# Minibinder mutations against a Rhizobium CopC domain-containing protein

The target is a CopC domain-containing protein from Rhizobium.

Target sequence: MNIAISSEMKTYVARILVAGTGIVGLAAPAWAHAHLKTSMPMTGSTVQASPTRISMDFTEGLELAFSGVSITDNRGAPVSLSEPVLGAPDDTELSAAFIKPLMPGRYSVAWHALSKDGHKTEGKYDFSVAP

Starting binder: MREQILAVFREFLSYFPDERAAALYYELFEENVDAIFRSPAKFRSFKKVMRRVGREAGVAAHKTEHIIRRFSRYHRAIQAQ

Co-folded model of the target and the binder:
Amino acid sequence: MNIAISSEMKTYVARILVAGTGIVGLAAPAWAHAHLKTSMPMTGSTVQASPTRISMDFTEGLELAFSGVSITDNRGAPVSLSEPVLGAPDDTELSAAFIKPLMPGRYSVAWHALSKDGHKTEGKYDFSVAP
Amino acid sequence: MREQILAVFREFLSYFPDERAAALYYELFEENVDAIFRSPAKFRSFKKVMRRVGREAGVAAHKTEHIIRRFSRYHRAIQAQ
Repeated sequence: MNIAISSEMKTYVARILVAGTGIVGLAAPAWAHAHLKTSMPMTGSTVQASPTRISMDFTEGLELAFSGVSITDNRGAPVSLSEPVLGAPDDTELSAAFIKPLMPGRYSVAWHALSKDGHKTEGKYDFSVAP
Repeated sequence: MREQILAVFREFLSYFPDERAAALYYELFEENVDAIFRSPAKFRSFKKVMRRVGREAGVAAHKTEHIIRRFSRYHRAIQAQ
């Protein structure tokens, strides 16, 4: 593989390695993007009763100010959520309460996140509530 | 009031030596400003981020706090609506 690494990429890699040599073996990974690990309701699932909350666990801690979730029903209408909160451990859980019970149907979840290391990510998934 | 809030954030970013980083912070702020100022929890988180980012950029703490006090007035005004 003959991929040339620019001087800017070498500098970036060197800063990550320096930050990691004394510390990463204890705490921080080399990449700091927040990716969705798990959710409740699970991605693509059908739940048998209206959930009271949505929760999402991420690979990194989040900055609440720049992170959020929105949900739409199958007609594209917004679903009312409480203000989101971060949870343990280390602000990796993002959750919010449903203001009203969900009617049976398919729901689209759109999330966006800023990791504490300053990396922006986003994603979408669905879940359904059974009749 | 949104445009006034964005102008205050541009003032904060004018203290930053790295114009590329400032432009990225502005884009991120613009995408989130409405949610930040509507939510007490998000506004508290935003103040913490401003303090950290200001320190990392070498902005004097009193300048960051002056900007935060101006944002707090807008936040209170929006909460009163």

Nothing here has been measured at the bench: all structures and effects on binding are computed predictions.

## Helix 3, the preceding loop and a site on helix 2

Round 1 puts S45H into the starting binder, our first reference, and is predicted to weaken binding sharply. S45, on binder helix 3, rests against target L64 and A65 and hydrogen-bonds to their backbone. With histidine there, the binder has no reliable placement, which suggests that the ring cannot fit so close to the main chain.

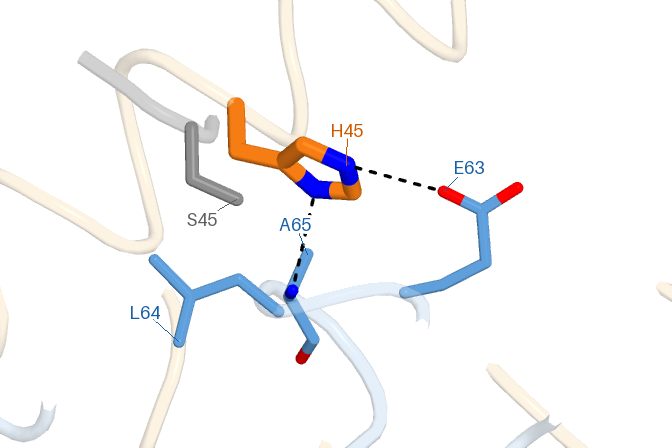
S45H near target E63, L64 and A65, with the old side chain in gray, the new one in orange and target residues in blue. Throughout, dashed lines are the polar contacts of just the one model drawn; the discussion ignores those that don't recur across predictions.

Round 2 tries A21T, which outperforms the reference in silico and replaces it. Neither alanine nor threonine at this helix 2 position keeps a consistent contact with the target. The binder shifts, but the contacts do not explain the gain.

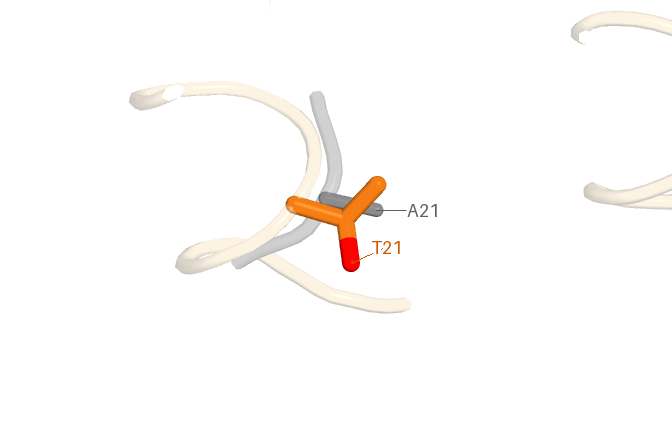
A21T, with no target residue near enough to draw.

In round 3, S45V is predicted to destabilize the complex severely. Serine's backbone bonds to target L64 and A65 give way to an uncertain binding mode. Valine is much smaller than histidine, but it is branched and has no hydroxyl, so the site probably needs both compactness and hydrogen bonding.

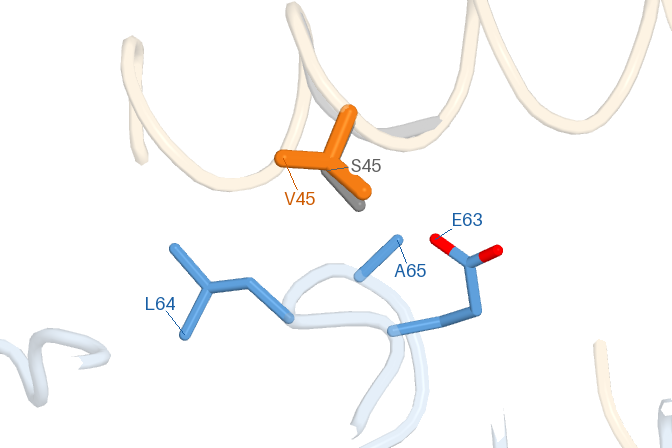
S45V laid onto the earlier design's pose, beside target E63, L64 and A65.

Round 4, R52K, is predicted to strengthen binding and becomes the reference. On helix 3, lysine preserves arginine's salt bridge to target E63 and adds a hydrogen bond to the backbone of target K116. Its compact charged tip may be better placed to serve both loops.

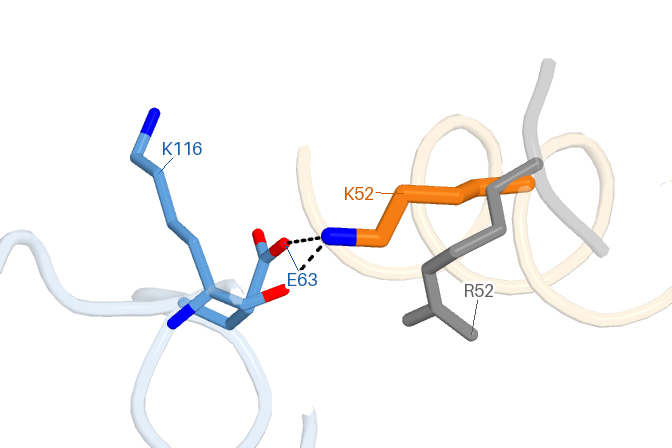
R52K with target E63 and K116.

Round 5 combines K42W, S45L and F46W, and underperforms by a wide margin in silico. In the reference, binder K42 and S45 engage the backbone of the target's L64 to S67 loop, while binder F46 meets target F66. The bulkier helix 3 cannot be placed with confidence. Losing S45 could be enough, though the effects are not separated here.

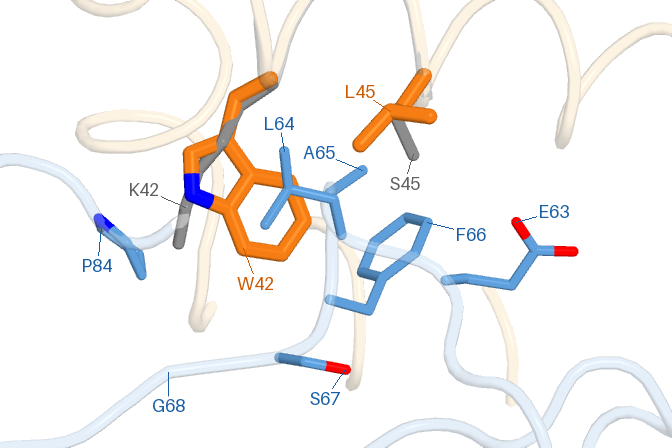
K42W and S45L laid onto the earlier pose, with target E63 through G68 and P84.

S39N, in round 6, leaves predicted binding essentially unchanged, so serine stays. Either residue in this binder loop hydrogen-bonds to target E83. Asparagine also leans against that glutamate, and binder R38 gains a salt bridge to it, yet the additions bring no clear benefit.

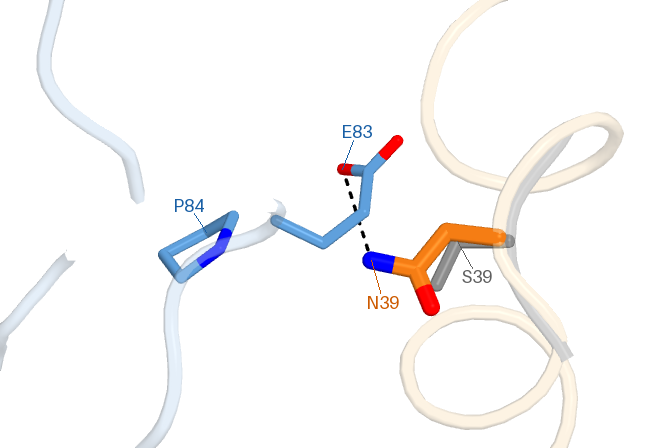
S39N beside target E83 and P84, with the old binder laid onto the new pose.

Round 7 makes K42M, which is predicted to weaken binding greatly. The binder's lysine lies along target L64, A65 and P84 and donates a hydrogen bond to the S67 backbone. In a shifted pose, methionine retains only L64 and A65. It can mimic lysine's hydrocarbon stem but not its amino group, which is the likely missing piece.

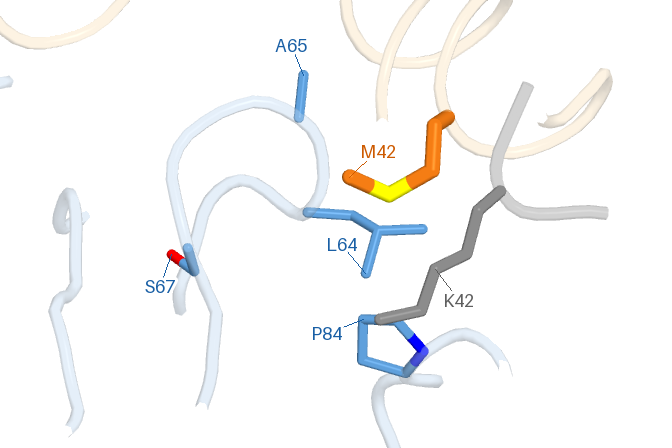
K42M with target L64, A65, S67 and P84.

## The face around target F66

With N32L, round 8 is predicted to destabilize the complex substantially. N32, on binder helix 2, sits against target F66 and hydrogen-bonds to target H112. Leucine touches both but cannot form that bond. Binder L28 also loses target L114, and binder E31 loses its salt bridge to target K120, so asparagine may help hold this stretch of helix in register.

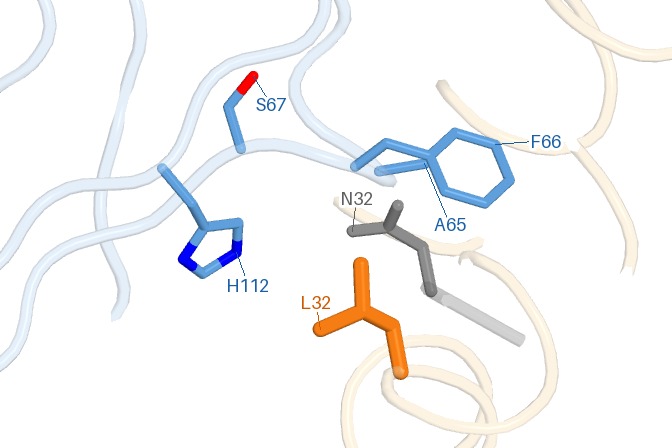
N32L among target A65, F66, S67 and H112.

Round 9 tests L28E, and it heavily underperforms the reference in silico. This helix 2 leucine nestles among target F66, L114 and K120. Glutamate stays against F66 and forms a salt bridge with K120, but the binder moves and L114 is lost. The ion pair apparently cannot repay the cost of putting a charge on a largely hydrophobic patch.

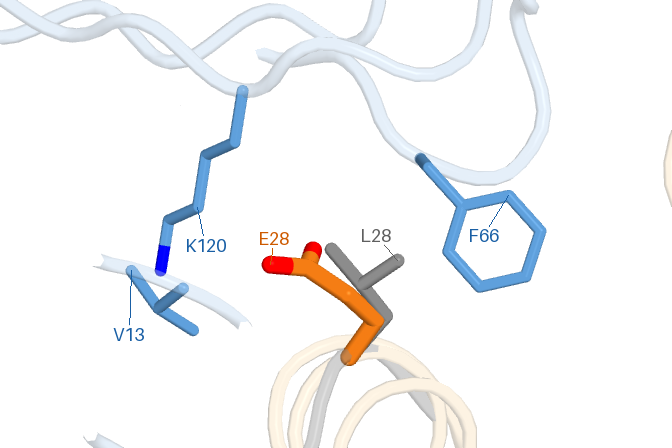
L28E with target V13, F66 and K120, the old binder overlaid on the new pose.

Round 10 brings Y25T, K42G and K52R, together predicted to weaken binding drastically. Threonine drops binder Y25's faint contact with target L114 and G118. Glycine only grazes target L64 and A65 and loses the S67 bond, while restoring arginine gives up the target K116 bond. As the pose changes, binder R38 pairs with target E83, but binder K48 approaches the like-charged target K116. Earlier rounds cast suspicion on positions 42 and 52, without apportioning this loss.

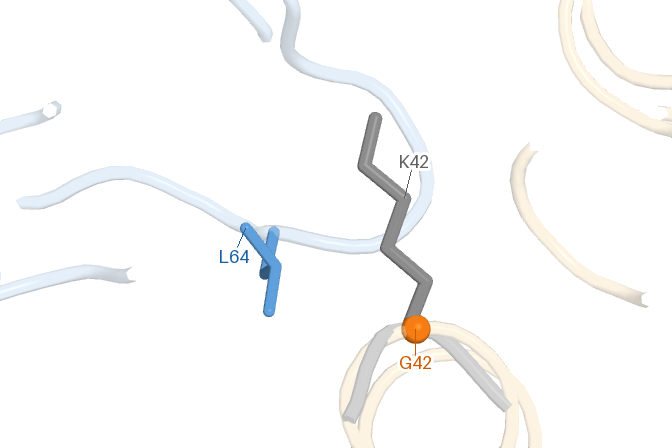
K42G near target L64, with the old binder laid onto the new pose.

In round 11, L28F, F29M and K42Y are predicted to destabilize the complex profoundly. Binder L28 and F29 both touch target F66 in the reference, and binder K42 bonds to target S67. The variant has no dependable pose, so its contacts cannot tell us which mutation matters most.

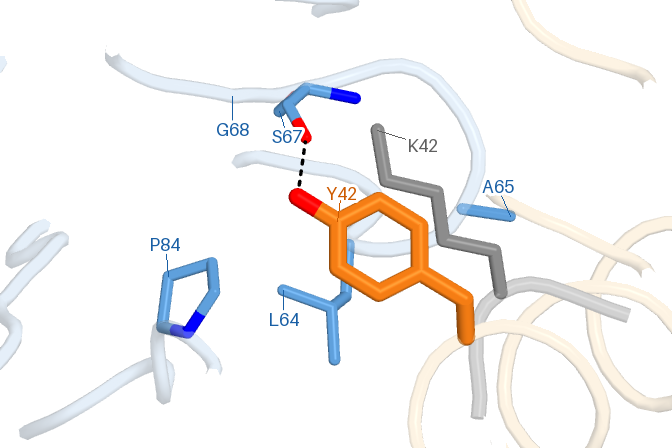
K42Y with target L64, A65, S67, G68 and P84.

Round 12, with E19K, N32D and F46H, underperforms badly in silico. Binder position 19 has no lasting contact before or after. The new aspartate and histidine still touch target F66, but the bond to target H112 disappears. The pose also shifts, separating binder L28 from target L114 and K120, and binder V49 from F66. The lost bond echoes N32L, although a more polar ring at 46 could contribute too.

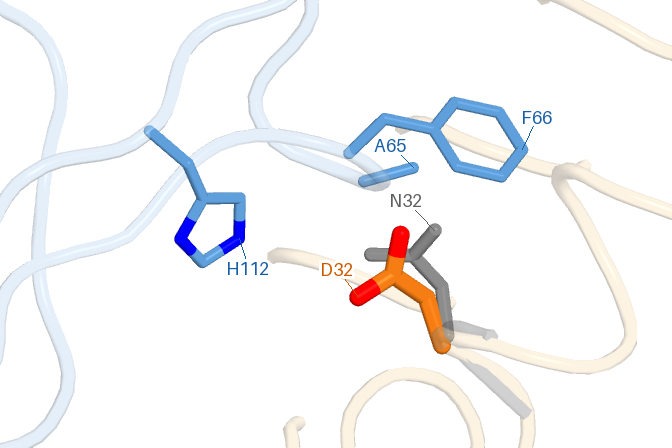
N32D beside target A65, F66 and H112, the old binder overlaid on the new pose.

## The start of helix 2 and the patch around target L114

Round 13 is E19D, with about the same predicted binding as the reference, and it is not kept. The binder repositions, but neither acid holds a contact with the target, consistent with side-chain length mattering little here.

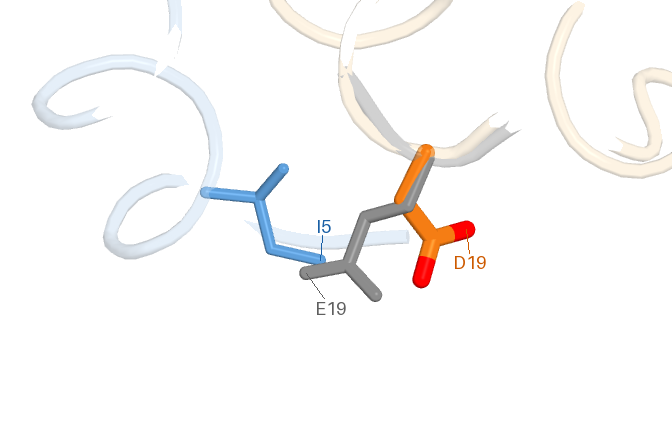
E19D with target I5.

Round 14 introduces R20A, L24F and V49W, a set that is predicted to stabilize the complex and is carried forward as the reference. In the adjusted pose, binder A20 brushes target Y12, where arginine had no regular partner. Binder F24 lies against target K120, whereas leucine only skimmed G118. On helix 3, W49 keeps valine's target partners, E63 and F66. Broader aromatic surfaces plausibly improve the fit, but no single mutation can take the credit.

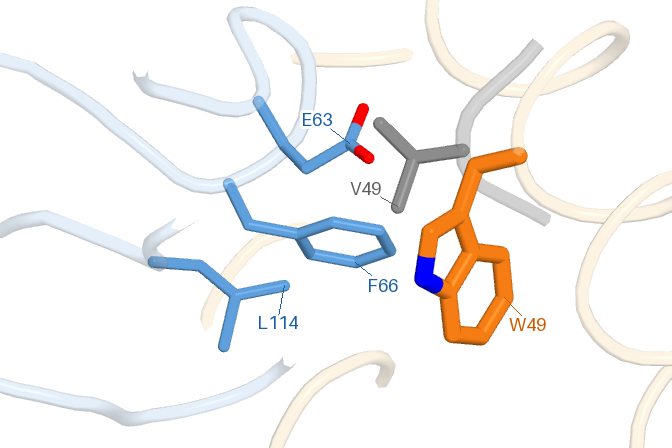
V49W with target E63, F66 and L114.

L28Y, in round 15, is predicted to weaken binding sharply. Tyrosine retains leucine's contacts with target F66, L114 and K120, and even adds hydrogen bonds to the target backbone at F66 and A113. The contacts alone do not explain the loss. Possibly the ring crowds the site, or its hydroxyl is costly to take out of water.

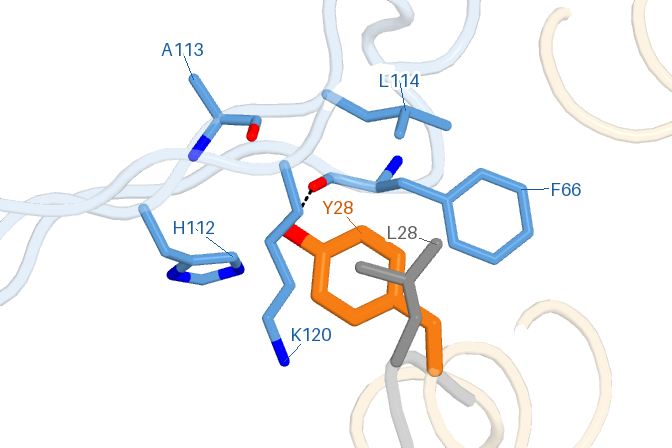
L28Y among target F66, H112, A113, L114 and K120.

Round 16 makes E27K and performs on a par with the reference in silico, so glutamate remains. The pose changes, but neither side chain engages the target consistently. This helix 2 position tolerates a charge reversal despite being next to binder L28.

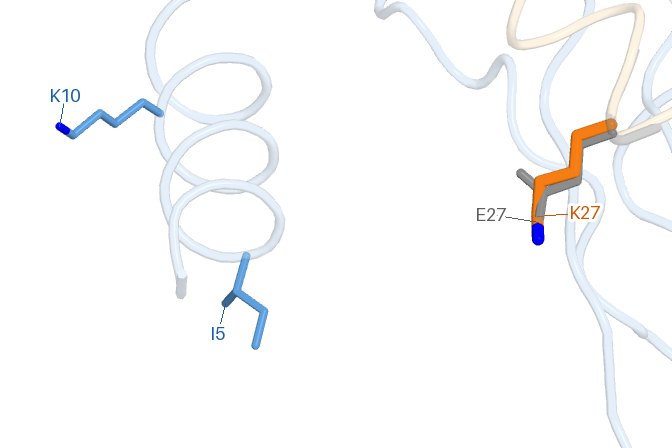
E27K with target I5 and K10.

Round 17 combines E19N, K42F and W49F, and underperforms in silico. Binder position 19 loses a glancing contact with target M9. F42 keeps target L64 and A65 and reaches E83 and P84, but cannot bond to S67. F49 adds target L114 to E63 and F66. The binder shifts, and its N32 loses the bond to target H112. The wider packing seems not to make up for the lost hydrogen bonds.

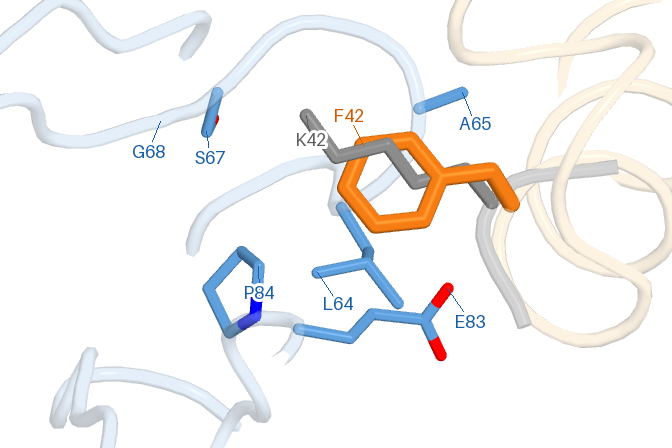
K42F with target L64, A65, S67, G68, E83 and P84.

In round 18, S14T, L28F and W49Y are predicted to destabilize the complex greatly. On binder helix 1, threonine loses serine's light touch on target M1 and I3. The pose moves, yet F28 keeps leucine's partners, and Y49 keeps tryptophan's while adding target L114. Given L28Y, the ring at 28 is a reasonable suspect, but the contacts do not settle it.

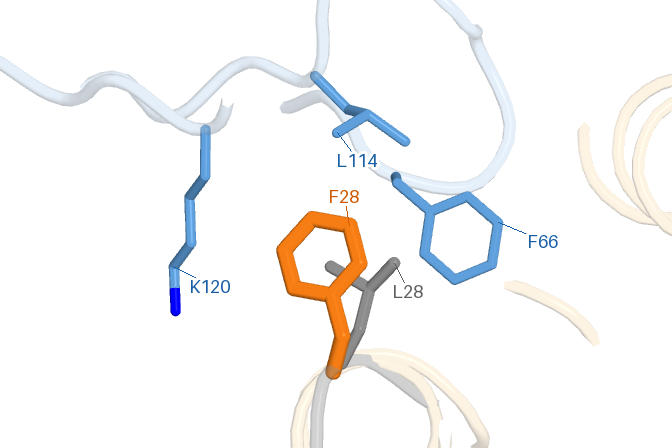
L28F beside target F66, L114 and K120, with the old binder laid onto the new pose.

## The interface as a whole

The best design is the one from round 14. It carries R20A, A21T, L24F, V49W and R52K, far outperforms the start in silico, and has a confidently predicted interface.

Final binder: MREQILAVFREFLSYFPDEATAAFYYELFEENVDAIFRSPAKFRSFKKWMRKVGREAGVAAHKTEHIIRRFSRYHRAIQAQ

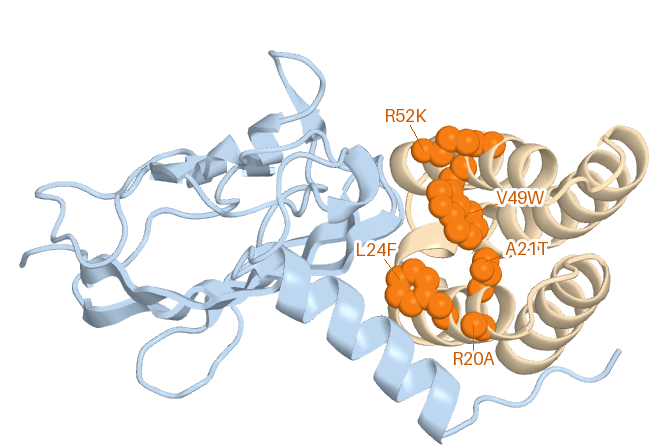
The final complex, with the target in pale blue, the binder in pale orange and side chains that differ from the start as orange spheres.

The predictions favor a hydrophobic cradle for target F66, built from binder L28, I36, F46 and W49. Leucine is preferred at 28, where glutamate and tyrosine each fare much worse and phenylalanine appears only in losing combinations. Aromatics at 24 and 49 are supported as part of a set with A20. Binder A22 and Y26 extend the surface to target I3 and I5, and threonine is favored at 21 for reasons the contacts do not reveal.

Around that cradle, the predictions favor specific polar groups on the binder: a small serine at 45 for the target's L64 and A65 backbone, lysine at 42 for the S67 backbone, asparagine at 32 for H112, and lysine at 52 for E63 and the K116 backbone. Binder E31 pairs with target K120, and either serine or asparagine at 39 serves target E83. Avoid enlarging position 45, putting an acid or a ring at 28, or trading the hydrogen bonds at 32 and 42 for hydrophobic contact.